User: A tryptophan near the end of a helix marks the binding site on this target, a TrpR-like protein (YerC/YecD) from the Microgenomates group. How does a nanobody fare there as its residues change?

Target sequence: MSENFPDTKDKQLIKALASLKTPAEVQAFLRDIFTISEIKEAANRFEMARLLWSTKKSYLEIAAATKASATTVTRVADWLFKKGGSGYQVALKRLFPSKKS

Starting nanobody: QVQLVETGGGLVQAGGSLRLSCATSGFTFDRVPDGWYRQAPGKERELVASILSRGIIIYADSVKGRFTISRDNAKNTISLEMNSLKPDDTAVYYCNIKLLENRGEDNWGQGTQVTVSS

Here is the predicted structure of the unmutated complex.
């Protein structure tokens, strides 16, 4: 079940997401398939990833800014930089490309 | 010490081709991400192409189908093959890499000028 990703049902969801073409379509689908709490948790996780990607803020500063534990921020960082993170990286590279410091 | 050195820039006629190379040292190629950016006079630096740690490649819409990014781990190089060049491609091209040490700190090369004449 959860050990085999993506399975057939997962692939159908992935196809549905890839078919959405506008922010309005994505917003409608997210609202239909997730609770508000789930959407807010996902959005907060992406904000952690953005802060890790785009700033020099410490993990504690990011935890405070996102009202999350430092443990949660560390797990996001591990995924983003060490364990895979390609989905984060695609979105972050397109929306918040690197700037010369 | 991380070093990135771009080569391969120059003057070329519209429709022509160039191949940029970025020689890298002082890190391993498991760092995320690596890619090419460009900056035209009076404009902000923009992403041109990037290779992500899992092999996903992204391109700016303006270069898709004309440019190809590749990485050679044995030679420690990141390359950008540029075909069907247009005057709008005129810019300084920069190699960039984020190092996982220090939270994906950006490292930039010195840049190489590409000038496409009409």
């Amino acid at each position: 079940m959860s050990e085999n990703f993506p399975d057939t049902k997962d692939k159908q969801l992935i196809k549905a997401l890839a078919s959405l073409k506008t922010p309005a379509e994505v917003q409608a689908f997210l609202r239909d398939i997730f609770t508000i709490s789930e959407i807010k948790e996902a959005a907060n996780r992406f904000e952690m990833a953005r802060l890790l990607w785009s700033t020099k803020k410490s993990y504690l500063e990011i935890a405070a800014a996102t009202k999350a534990s430092a443990t949660t921020v560390t797990r996001v960082a591990d995924w983003l930089f060490k364990k895979g993170g390609s989905g984060y990286q695609v979105a972050l590279k397109r929306l918040f490309p690197s700037k010369k410091s | 010490q991380v070093q990135l050195v771009e080569t391969g820039g120059g003057l070329v006629q519209a429709g022509g081709s160039l191949r940029l190379s970025c020689a890298t040292s002082g890190f391993t190629f498991d760092r995320v991400p690596d890619g090419w950016y460009r900056q035209a006079p009076g404009k902000e630096r923009e992403l041109v192409a990037s290779i992500l740690s899992r092999g996903i490649i992204i391109y700016a819409d303006s270069v898709k189908g004309r440019f190809t990014i590749s990485r050679d781990n044995a030679k420690n190089t990141i390359s950008l093959e540029m075909n069907s060049l247009k005057p709008d491609d005129t810019a300084v091209y920069y190699c960039n890499i984020k190092l996982l040490e220090n939270r994906g700190e950006d490292n930039w090369g010195q840049g190489t000028q590409v000038t496409v004449s009409s």

Expert: Every structure and outcome here is a computer prediction, and none is measured. Numbering runs sequentially along each chain, without an antibody scheme. The nanobody's CDR3 loop starts out around the target's Trp53 and Phe81, while CDR2 and the framework lie along the target helix bearing Gln89, Val90 and Lys93 and the tail beyond it. Each candidate alters the nanobody and is compared with the baseline, the best design so far.

User: What does Thr28Ile/Phe29Ser do?

Expert: Predicted binding is reduced, and the baseline stays. Neither CDR1 residue touches the target steadily to begin with, so contacts do not explain why the candidate finds no reliable placement.

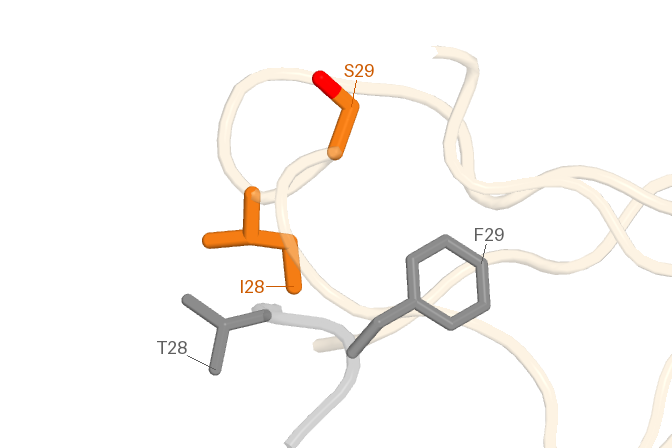
Thr28Ile/Phe29Ser is overlaid on the baseline pose, with old side chains gray and new ones orange; target residues, blue in these close-ups, are too distant to appear. Throughout, dashed lines are the polar contacts of just the one model drawn; the discussion ignores those that don't recur across predictions.

User: And Asp34Glu/Lys98Arg?

Expert: Predicted binding is essentially unchanged, so neither is adopted. In CDR3, arginine copies lysine, resting against the target's Trp53 and hydrogen-bonding to its backbone. Glu34 in CDR1 only grazes the target's Lys93, which trades a hydrogen bond with the nanobody's Tyr37 for one with its Asn96.

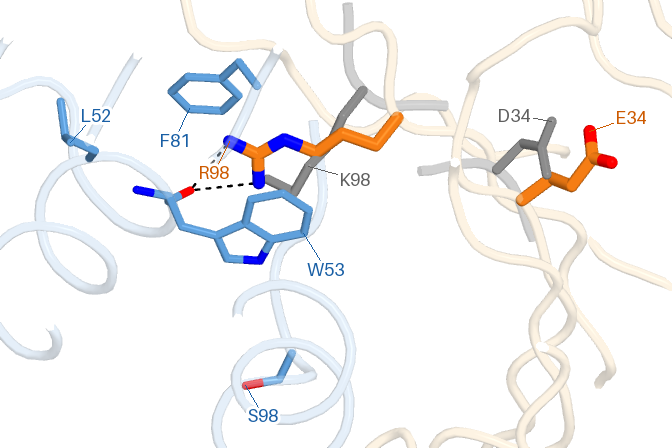
Asp34Glu/Lys98Arg is shown with target Leu52, Trp53, Phe81 and Ser98.

User: How about Ile58Val/Asp106Lys?

Expert: It is a much poorer predicted binder, with no dependable pose. Ile58 in CDR2 lies against the target's Lys93 and Arg94, and Asp106 in CDR3 hydrogen-bonds to the target's Ser98. Shortening the first could loosen the fit, while reversing the second's charge could repel the lysine-rich tail.

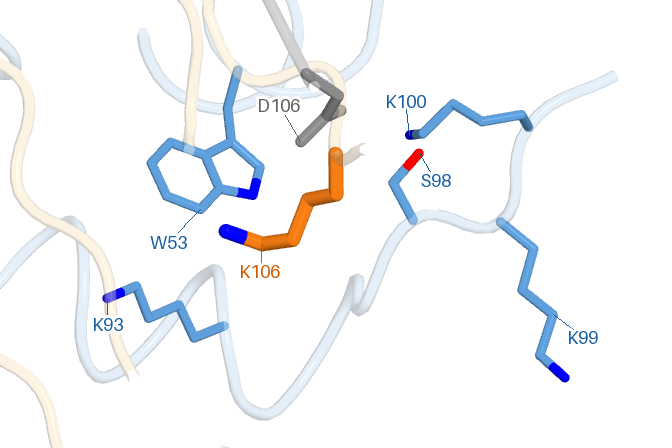
Asp106Lys appears with target Trp53, Lys93, Ser98, Lys99 and Lys100.

User: What comes of Leu52Thr/Leu100Met?

Expert: Predicted affinity is about the same, and the baseline stands. In CDR2, Thr52 gives up leucine's contact with the target's Val90 but hydrogen-bonds to the target's Ser86. In CDR3, Met100 keeps touching the target's Phe81 and also reaches Lys82. Gains and losses may cancel.

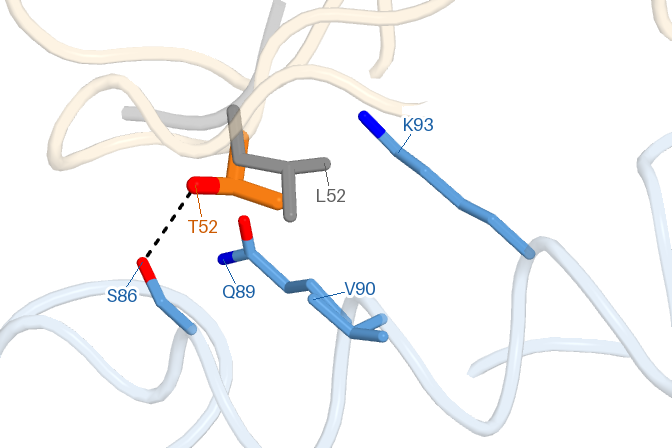
Leu52Thr is drawn beside target Ser86, Gln89, Val90 and Lys93.

User: What about Ser53Gly/Leu100Arg?

Expert: This candidate is predicted to bind worse. It has no settled pose to inspect, but arginine puts a charge where leucine meets the target's Phe81 ring. Glycine might also loosen CDR2, where Ser53 only brushes the target's Gln89.

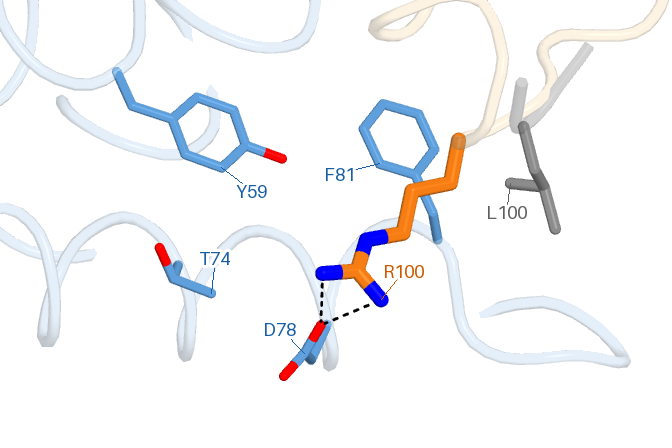
Leu100Arg is shown with target Tyr59, Thr74, Asp78 and Phe81.

User: How does Ser50Asp/Leu52Phe fare?

Expert: Predicted affinity is lower, and the placement becomes uncertain. Ser50 in CDR2 is just within reach of the target's Lys93, so aspartate might seem a natural partner. Any such benefit goes unseen, perhaps because phenylalanine is too bulky for leucine's place against the target's Gln89 and Val90.

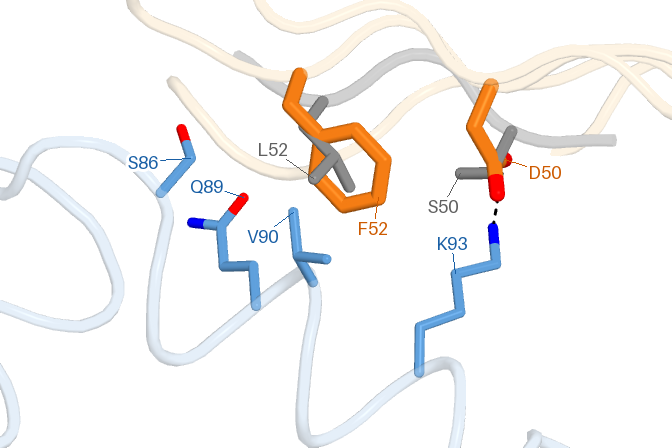
Ser50Asp/Leu52Phe appears beside target Ser86, Gln89, Val90 and Lys93.

User: And Ile56Val/Arg103Thr?

Expert: Predicted binding is reduced, with no convincing pose. Arg103 in CDR3 hydrogen-bonds to the backbone of the target's Leu51, Leu52, Thr55 and Lys57, at the end of a helix. Threonine is too short to do likewise, a plausible cause, though valine also trims the CDR2 side chain touching the target's Val90.

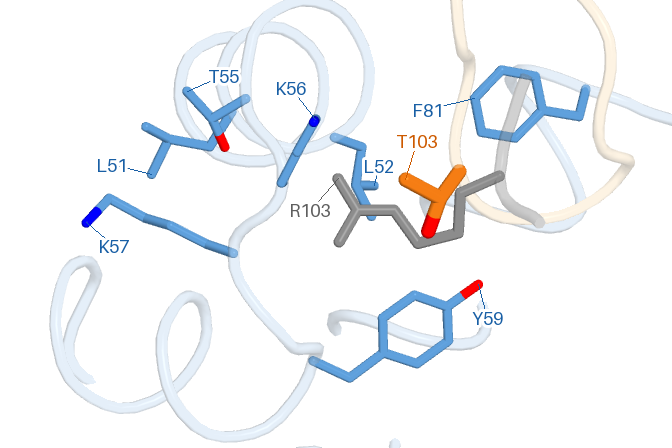
Arg103Thr is drawn with target Leu51, Leu52, Thr55, Lys57 and their neighbours.

User: What happens with Ser50Asn/Ile56Leu?

Expert: It is predicted to bind far worse and cannot be placed reliably. Asparagine adds bulk beside the target's Lys93, and leucine shifts the branching of the side chain on the target's Val90. The drop suggests that this face of CDR2 is sensitive to shape.

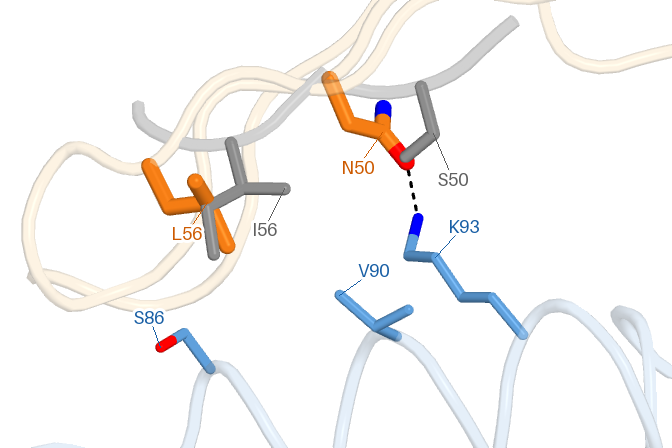
Ser50Asn/Ile56Leu is shown against target Ser86, Val90 and Lys93.

User: What of Ser53Tyr/Asn96Ile?

Expert: This is a poorer predicted binder, and its position is unresolved. Ser53 lightly touches the target's Gln89, and Asn96 in CDR3 skims the target's Lys93 and Ser98. Larger, less polar replacements may fit badly among these polar neighbours.

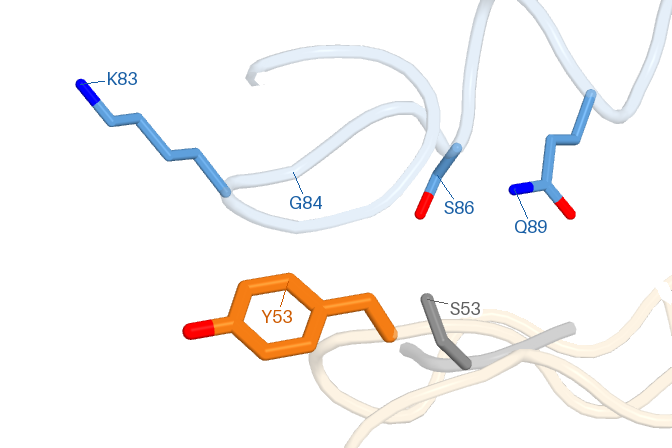
Ser53Tyr appears with target Lys83, Gly84, Ser86 and Gln89.

User: How does Leu52Tyr/Ile58Val do?

Expert: Predicted affinity is much lower, with no trustworthy pose. Both original side chains lie along the target helix, between Gln89 and Arg94. An aromatic at 52 and valine at 58 have each appeared in a losing pair already, so either could be responsible. The starting design remains the baseline.

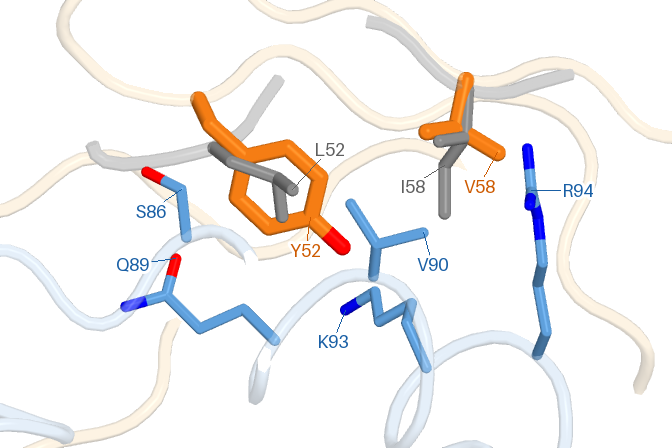
Leu52Tyr/Ile58Val is overlaid on the baseline pose near target Gln89, Val90, Lys93 and Arg94.

User: And Pro33Thr/Glu101Gly?

Expert: Predicted binding is improved, and this becomes the baseline. Pro33 in CDR1 hardly reaches the target's Lys93, whereas threonine nestles against it and offers a hydroxyl for a hydrogen bond. The nanobody's Val32 also gains contact with the target's Phe81. Position 101 has no steady contact either way, but glycine could contribute by letting CDR3 adjust.

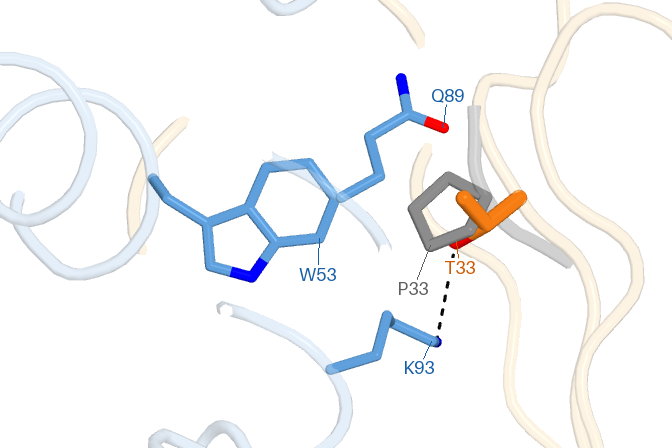
Pro33Thr is shown with target Trp53, Gln89 and Lys93.

User: What does Thr28Ile/Thr33Asn do?

Expert: Predicted binding is sharply reduced. Asn33 keeps the hydrogen bond to the target's Lys93 and adds one to Gln89, while Ile28 stays clear of the target. The framework's Leu47 loses the target's Arg94, but these shifts hardly account for so large a fall.

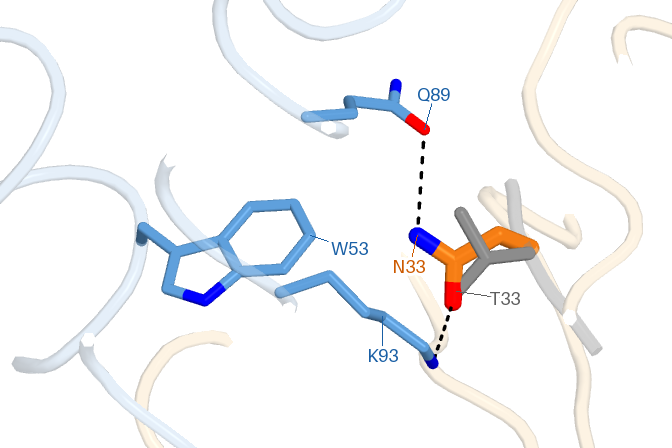
Thr33Asn appears with target Trp53, Gln89 and Lys93.

User: What about Thr33Asn/Arg54Lys?

Expert: The candidate is predicted to bind worse. Asn33 again hydrogen-bonds to the target's Gln89 and Lys93, but lacks threonine's close fit against the latter. In CDR2, Arg54 hydrogen-bonds to the backbone of the target's Lys83 and Gly84, whereas lysine merely leans on that stretch. Keeping the charge is apparently no guarantee of keeping the bonds.

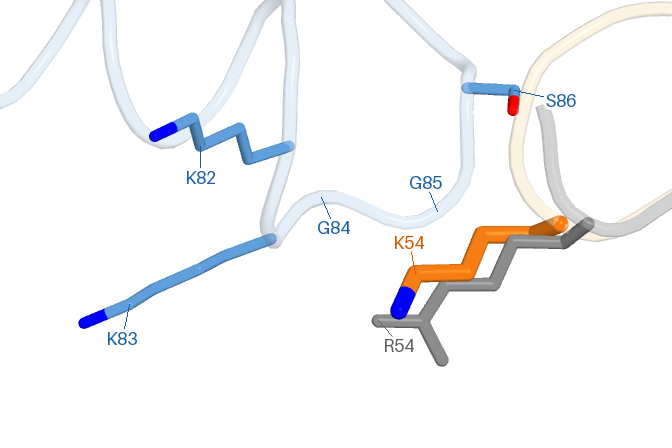
Arg54Lys is drawn beside target residues Lys82 through Ser86.

User: How does Ser53Lys/Asp106Tyr turn out?

Expert: It is a far poorer predicted binder. Lys53 trades the baseline serine's hydrogen bonds with the target's Ser86 and Gln89 for bonds to the backbone of Trp79 and Gly84. Tyr106 bonds to the target's Trp53 in place of Ser98, and the nanobody's Asn96 loses its bond to the target's Lys93. The larger side chains make new contacts, seemingly at the expense of better ones.

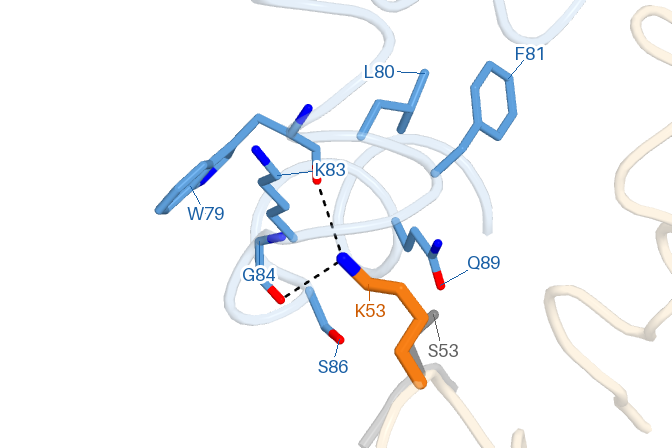
Ser53Lys is shown with target Trp79, Phe81, Gly84, Ser86 and Gln89.

User: And Leu100Gly/Gly104Ser?

Expert: Predicted affinity is far lower. Leucine touches the target's Lys82 in this baseline, and Gly100 makes no steady contact. In CDR3, Gly104 forms backbone-to-backbone hydrogen bonds with the target's Trp53 and Thr55; serine still bonds to Trp53 and touches Phe81, but loses Thr55. The loop probably sits less snugly.

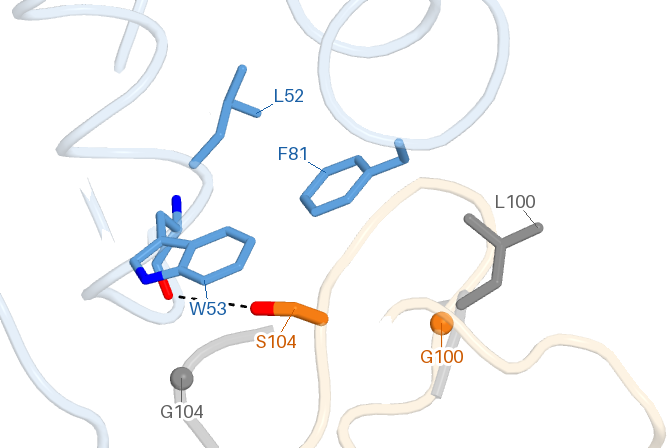
Leu100Gly/Gly104Ser appears near target Leu52, Trp53 and Phe81, with the baseline nanobody overlaid on the new pose.

User: What comes of Val32Gly/Gly104Tyr?

Expert: Predicted binding is reduced. Gly32 gives up valine's hydrophobic contact with the target's Trp53 and Phe81. Tyr104 lies against the target's Thr55 and Lys56 without glycine's backbone bonds, suggesting that a side chain here obstructs the close approach of the two chains.

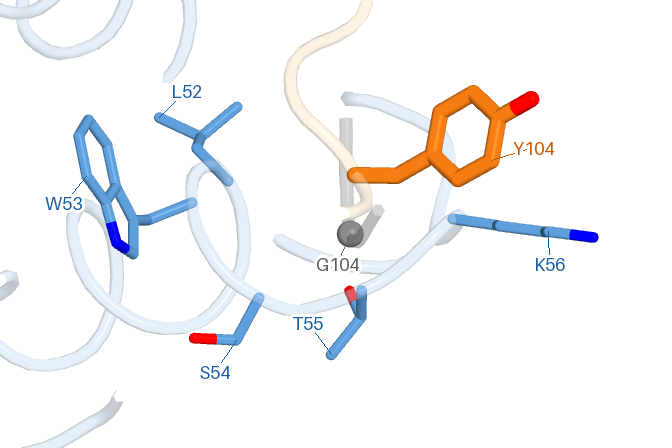
Gly104Tyr is drawn with target residues Leu52 through Lys56.

User: How about Leu52Glu/Ile58Leu?

Expert: This one is predicted to bind much worse and has no credible placement. Both original residues touch the target's Val90 in the baseline. Glutamate brings a charge to that hydrophobic spot, and leucine changes the shape presented to it; either may spoil the fit.

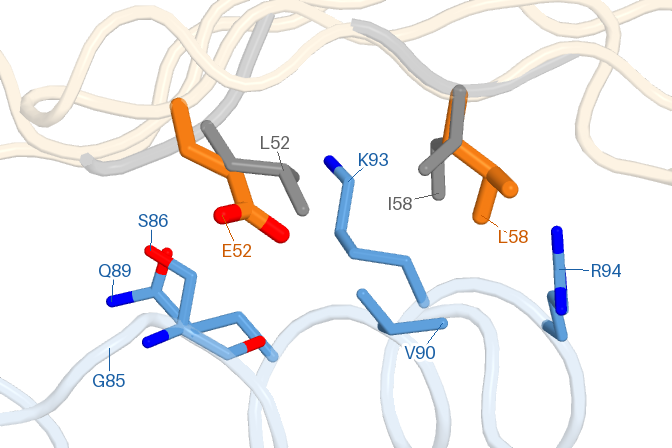
Leu52Glu/Ile58Leu is overlaid on the baseline pose near target Ser86, Gln89, Val90 and Lys93.

User: What does Leu52Pro/Gly104Ala give?

Expert: A much poorer predicted binder, again without a clear pose. Proline could distort CDR2 where leucine meets the target's Ser86, Gln89 and Val90. Even alanine's methyl group might crowd the backbone pairing with the target's Trp53 and Thr55.

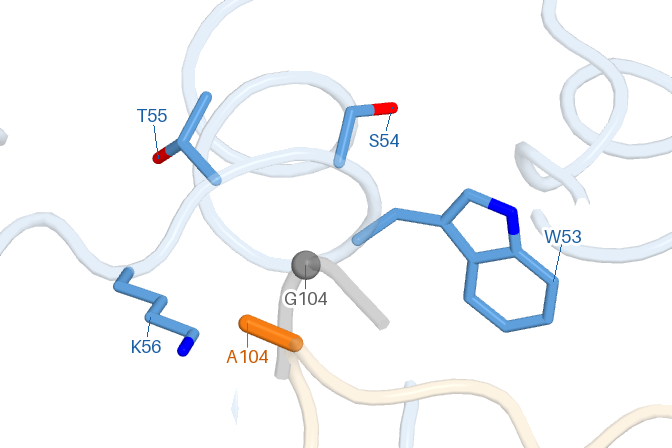
Gly104Ala is shown beside target Trp53, Ser54, Thr55 and Lys56.

User: And Asp30Gly/Lys98Arg?

Expert: Predicted affinity is higher, and both changes enter the baseline. Arg98 keeps lysine's contacts with the target's Trp53, while position 30 in CDR1 has no steady contact before or after. Elsewhere, the nanobody's Ser50 and Leu52 settle against the target's Lys93 and its Tyr59 backbone bonds to the target's Arg94, though its Val32 leaves Phe81. The benefit may be indirect, and since Lys98Arg was part of a neutral pair earlier, it cannot take the credit alone.

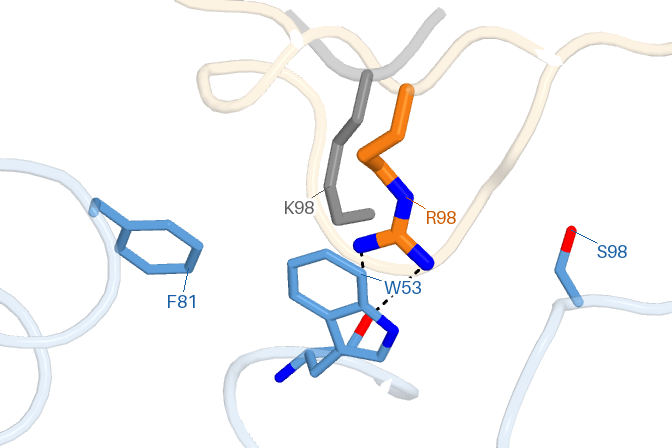
Lys98Arg appears with target Trp53, Phe81 and Ser98.

User: Which design is best overall?

Expert: The one carrying Asp30Gly/Pro33Thr/Lys98Arg/Glu101Gly. It is predicted to bind far better than the start, although its modelled interface is only moderately certain.

Final nanobody: QVQLVETGGGLVQAGGSLRLSCATSGFTFGRVTDGWYRQAPGKERELVASILSRGIIIYADSVKGRFTISRDNAKNTISLEMNSLKPDDTAVYYCNIRLLGNRGEDNWGQGTQVTVSS

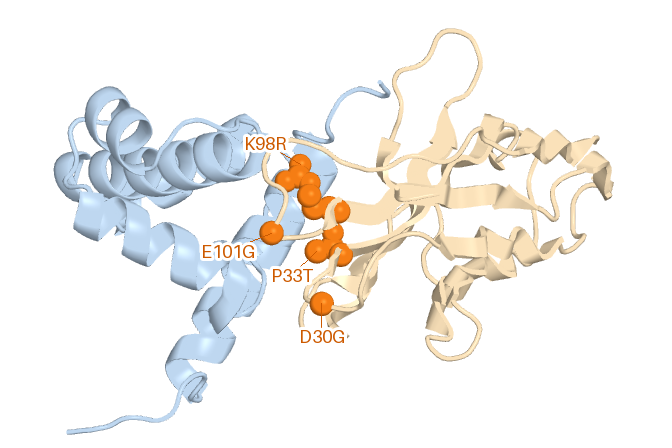
The final complex shows the target in pale blue, the nanobody in pale orange and the changed side chains as orange spheres.

User: So what does this target want from a binder?

Expert: The predictions favor a compact fit around the target's Lys93, with hydrogen bonds from the nanobody's Thr33 and Asn96. In CDR2 they favor aliphatic Leu52 and Ile58 against the target's Val90, a small polar Ser53 at its Gln89, and Arg54 reaching the backbone of its Lys83.

Around the target's Trp53 and Phe81, they favor arginine or lysine at nanobody position 98 and a hydrophobic leucine or methionine at 100. The nanobody's long Arg103 and minimal Gly104 bond to the target backbone at the helix end, while its Asp106 and framework Tyr37 and Trp108 hold the target's tail.

Changes came in pairs, so individual blame is uncertain. Still, the predictions argue against aromatics, glutamate or proline at nanobody position 52, although threonine seems tolerated. They also disfavor asparagine at 33, bulk at 53, reshaping Ile56 or Ile58, shortening Arg103, replacing Asp106 and adding a side chain at 104.